# Nanobody binding to a CheW-like domain-containing protein

The target is a CheW-like domain-containing protein from unclassified Nitrospirota.

Target sequence: MIKKASESQFMIFRILDKLFGIKLTEAVEIISPSRIREIPLSYFYVKGIMDYRGYYLPIMSLRRRFSLDDPIDGEKFILVVNADERFGFTIDEVMGIAAVSDDKIEPSPPKVMGISSKFVTGLIKHDERQAVILDVNLLFTTQSRIQLAL

Starting nanobody, numbered sequentially along the chain: QVQLQESGGGLVQAGGSLRLSCAASERITSFNSMGWFRQAPGREREFLAQILTSYGVTYYAESVKDRTTISRDNAKNTVYLEMNNLNADDTGIYFCAAQNGFELGKEEAFDYWGQGTQVTVSS

All structures and binding effects described here are computed, and none is measured.

## CDR2 and CDR3 contacts

Leu52Ile/Gly56Arg, in the binder's CDR2, yields a variant predicted to grip the target less firmly than the starting design. Originally, Leu52 only grazes target Met11 and Gly56 only grazes target Val28. The variant has no reliable modelled pose, and neither mutation can be blamed individually. The starting sequence remains the working design.

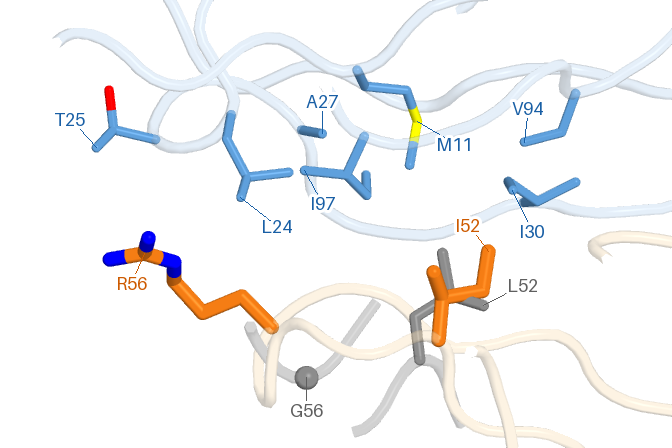
Leu52Ile/Gly56Arg, with old side chains in gray, new ones in orange, and target residues including Met11, Ile30 and Ile97 in blue. Here and below, any dashes link polar atoms that lie close in one sampled model; only those that persist from model to model count as bonds in the text.

If the binder is given Gly56Pro/Leu104Phe, it is predicted to bind worse. The mutations replace the CDR2 glycine beside target Val28 and a CDR3 leucine resting against target Ile30 and Phe77. Proline restricts the backbone and phenylalanine needs more room, so either could be responsible, but no dependable pose emerges to show how.

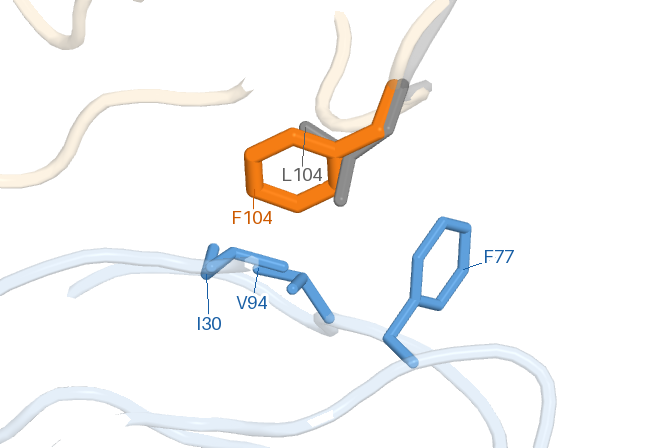
Leu104Phe laid onto the working design's pose, with target Ile30, Phe77 and Val94.

Between the working design and the Phe102His variant, the better predicted binder is the working design. Phe102, in CDR3, lies against target Val94, Gly96 and Ile97. A smaller, more polar ring may suit this nonpolar stretch of strand less well, although the variant cannot be placed with confidence.

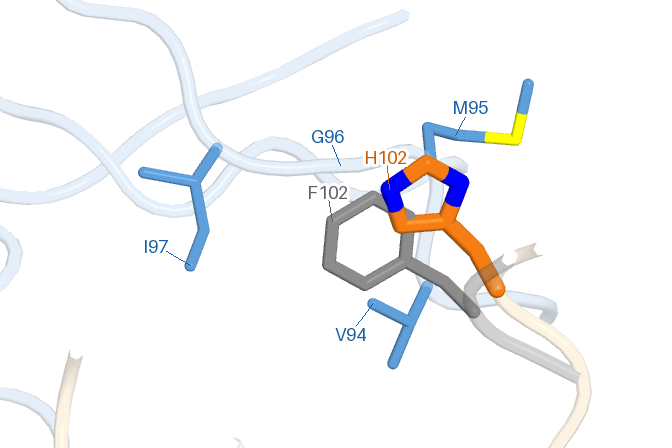
Phe102His laid onto the working design's pose, with target Val94, Met95, Gly96 and Ile97.

For Leu52Phe/Val57Ile, the predicted effect is beneficial. Ile57 keeps the valine's contacts with target Met11, Ala27, Glu29 and Ile30, and also reaches Leu24. Binder position 52 trades a light touch on target Met11 for light touches on Ile30 and Ile97, while binder Phe102 gains target Met95 and loses Ile97. The larger hydrophobic side chains plausibly fill the interface better, though their contributions cannot be separated. Both enter the working design.

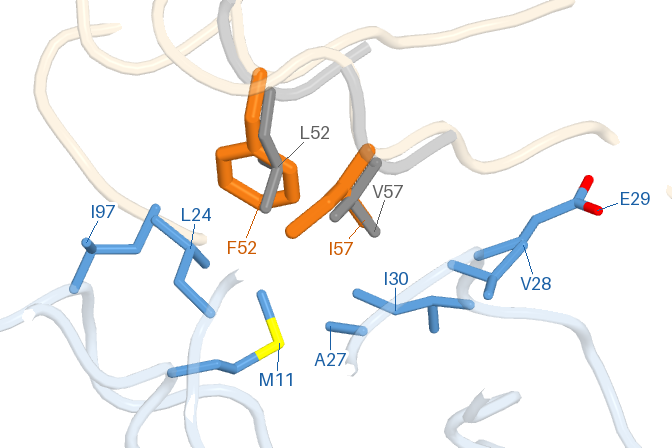
Leu52Phe/Val57Ile among target residues including Met11, Leu24, Ile30 and Ile97.

## CDR1 and the contacts around target Ile97

Ser33Thr renders the binder stickier toward the target in the prediction. Neither serine nor threonine at this CDR1 position makes a steady target contact, but binder Phe52 now settles against target Ile30. The added methyl group may therefore act indirectly, by supporting CDR2. Thr33 is carried forward.

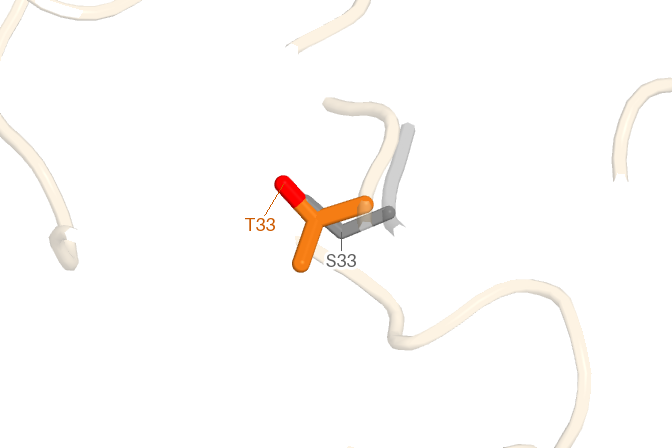
Ser33Thr, with no target residue close enough to be drawn.

Phe102His, made in this updated background, yields a binder expected to hold the target less firmly. Here Phe102 rests on target Gly96, whereas His102 contacts target Val94, Met95 and Gly96 and hydrogen-bonds to the Val94 backbone. Elsewhere, binder Phe52 loses target Met11 and binder Tyr55 loses target Ile97. Those losses, or the cost of burying a polar ring, may outweigh the new bond. Phe102 stays.

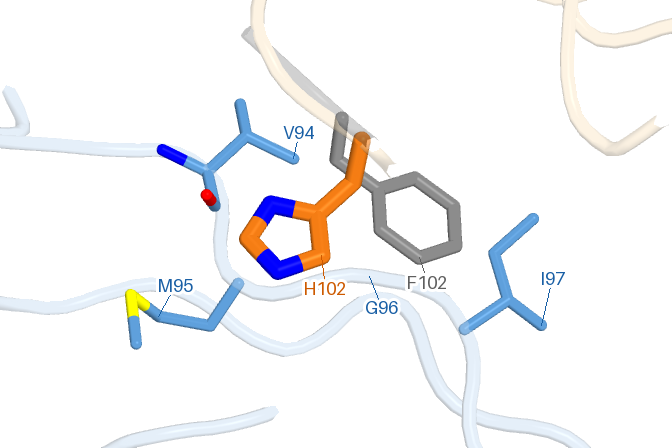
Phe102His beside target Val94, Met95, Gly96 and Ile97.

Given Tyr55Gly, the nanobody is predicted to bind better. The CDR2 tyrosine hydrogen-bonds to target Gln9 and lies against Gln9, Leu24 and Ile97, while glycine merely brushes Leu24. The contacts do not explain the gain. One possibility is that glycine relaxes the loop by allowing backbone angles that other residues adopt poorly. Gly55 joins the working design.

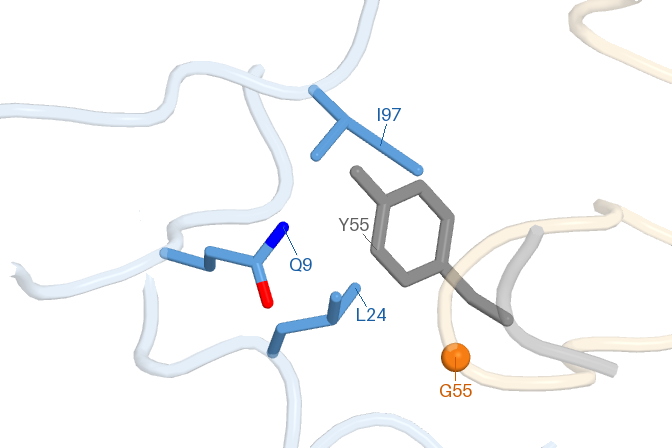
Tyr55Gly with target Gln9, Leu24 and Ile97.

## CDR3 beside target Ile30 and Phe77

Of the working design and the Leu104Pro variant, the better predicted binder is the working design, by a wide margin. Leu104 spans target Ile30 and Phe77; proline keeps Phe77 and picks up Val94 but gives up Ile30. Its short ring probably covers this hydrophobic patch poorly and may also distort CDR3.

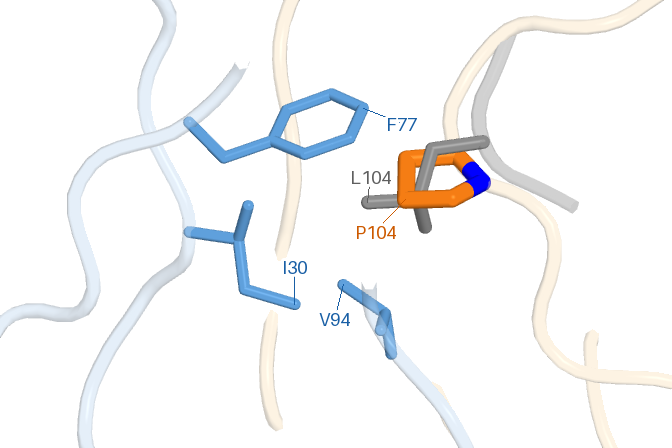
Leu104Pro with target Ile30, Phe77 and Val94.

For Leu104Tyr, the computed verdict is strongly detrimental. In place of leucine's fit against target Ile30 and Phe77, there is no trustworthy pose. Taken with the proline result, this suggests that the site is selective for shape and has little room for a long, polar-tipped ring. Leu104 is retained.

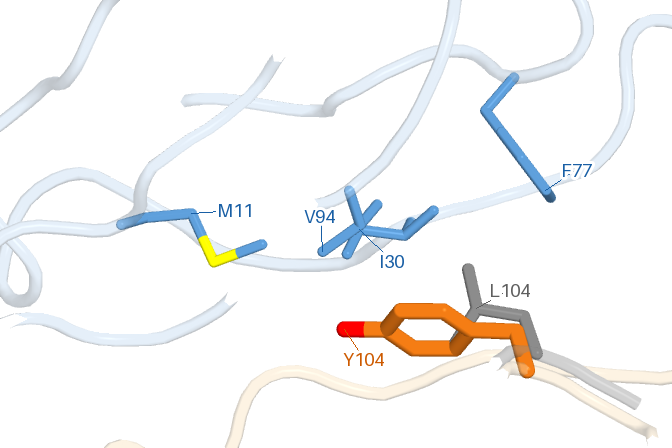
Leu104Tyr with target Met11, Ile30, Phe77 and Val94.

## CDR2 along target Leu24 to Ile30

Ser54Val leaves the binder's predicted hold on the target about the same. Serine skims target Leu24 and Ile97, and valine adds only a faint contact with Gln9, while binder Phe102 loses target Ile97. Position 54 may be too peripheral for extra hydrophobic surface to help. The working design keeps Ser54.

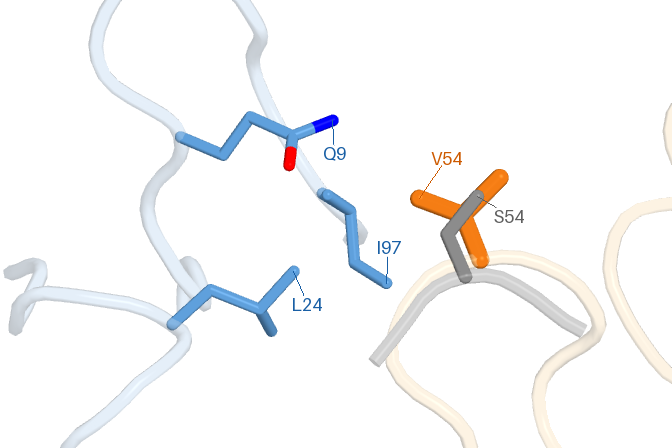
Ser54Val with target Gln9, Leu24 and Ile97.

Thr58Tyr yields a binder modelled to grip less firmly than the working design. Both residues form a backbone-to-backbone hydrogen bond with target Ile30, and tyrosine also leans on target Glu29. These contacts give no clear reason for the loss, though a bulky ring might hinder solvation of the glutamate. The mutation is dropped.

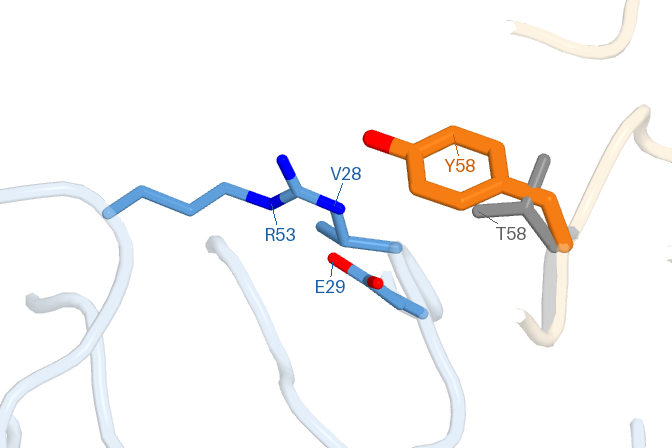
Thr58Tyr with target Val28, Glu29 and Arg53.

With Gly55Leu, the nanobody is expected to bind far worse. Glycine makes only a glancing contact with target Leu24, and the leucine variant has no well-defined placement. Since glycine also outperforms tyrosine here, backbone freedom or lack of bulk seems to matter more than side-chain contact. Gly55 stays.

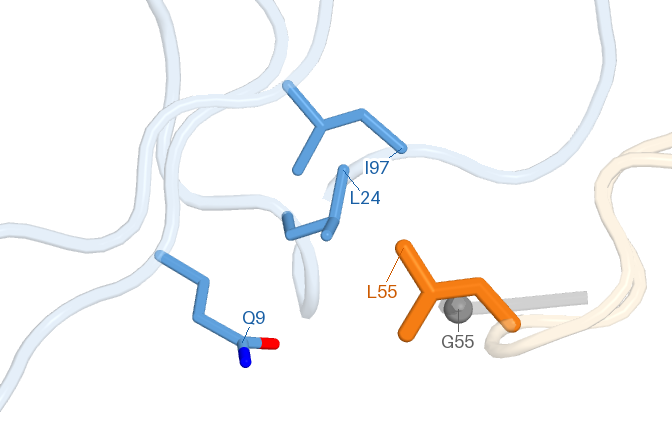
Gly55Leu with target Gln9, Leu24 and Ile97.

## The target strands around Ile30 and Gly96

Between the working design and Thr58Ala/Phe102Tyr, the better predicted binder is the variant. Ala58 preserves the backbone hydrogen bond to target Ile30. The ring at binder position 102 shifts from target Gly96 and Ile97 to Met95 and Gly96, and binder Ile57 gains target Val28. The loops may seat more closely, but neither mutation can be credited alone. Both are carried forward.

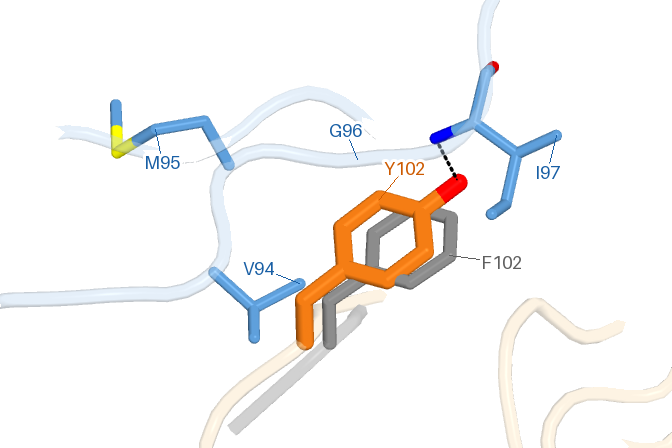
Phe102Tyr with target Val94, Met95, Gly96 and Ile97.

Tyr102Leu is predicted to render the binder much less sticky toward the target. Leucine still contacts target Met95 and Gly96, but binder Phe52 loses target Met11. Glycine leaves a strand's backbone exposed, and a flat aromatic ring probably covers target Gly96 better than a branched side chain can. Tyr102 is retained.

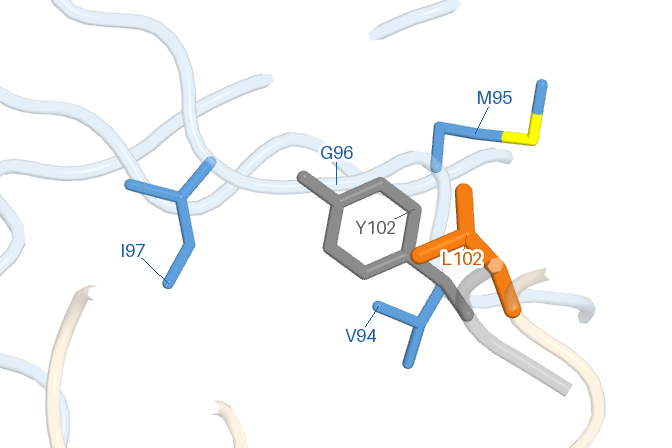
Tyr102Leu with target Val94, Met95, Gly96 and Ile97.

Gly55Lys/Leu104Val yields a binder expected to grip far less firmly than the working design. It puts a long, charged side chain where glycine brushes target Leu24, and shortens the residue spanning target Ile30 and Phe77. No reliable pose results. Earlier single mutations suggest that both positions are sensitive, so either change could account for the loss, and neither is kept.

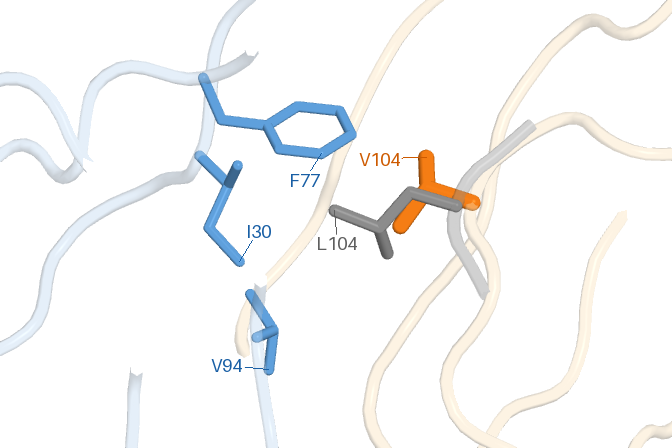
Leu104Val laid onto the working design's pose, with target Ile30, Phe77 and Val94.

## The whole interface

The best design overall carries Ser33Thr/Leu52Phe/Tyr55Gly/Val57Ile/Thr58Ala/Phe102Tyr. It is predicted to bind far better than the starting nanobody, with a confidently modelled interface.

Final sequence: QVQLQESGGGLVQAGGSLRLSCAASERITSFNTMGWFRQAPGREREFLAQIFTSGGIAYYAESVKDRTTISRDNAKNTVYLEMNNLNADDTGIYFCAAQNGYELGKEEAFDYWGQGTQVTVSS

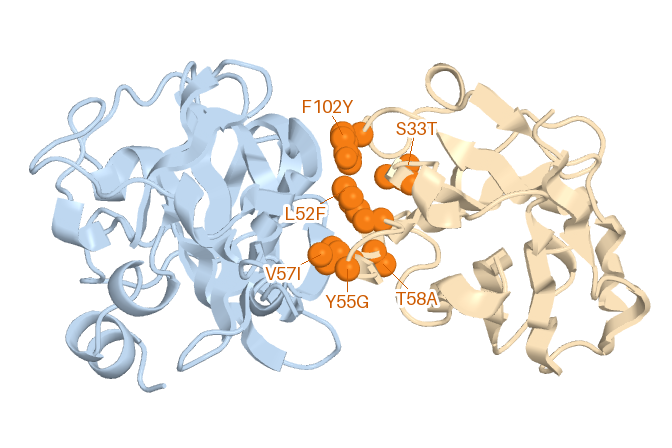
The final complex, with the target in pale blue, the binder in pale orange, and side chains that differ from the start as orange spheres.

The predictions favor a largely hydrophobic interface built from CDR2 and CDR3. In CDR2, Phe52 covers target Met11, Ile30, Val94 and Ile97, while Ile57 meets target Met11, Leu24 and Ala27 through Ile30. Binder position 58 bonds to target Ile30 through its backbone, so a small side chain suffices. Binder Tyr59 lies against target Ile30, Ile31 and Phe77 and hydrogen-bonds to Ser32, and framework Tyr60 contacts target Glu29; alternatives to these two tyrosines are untested.

In CDR3, the predictions favor a six-membered aromatic ring at 102, over target Gly96, and leucine at 104, against target Ile30 and Phe77. They also favor binder Gly55 and Thr33, which make little or no direct contact. They disfavor tyrosine or leucine at 55, tyrosine at 58, histidine or leucine at 102, and proline or tyrosine at 104. Replacements of binder Gly56 appear only in paired mutations, so the case for keeping that glycine is less certain.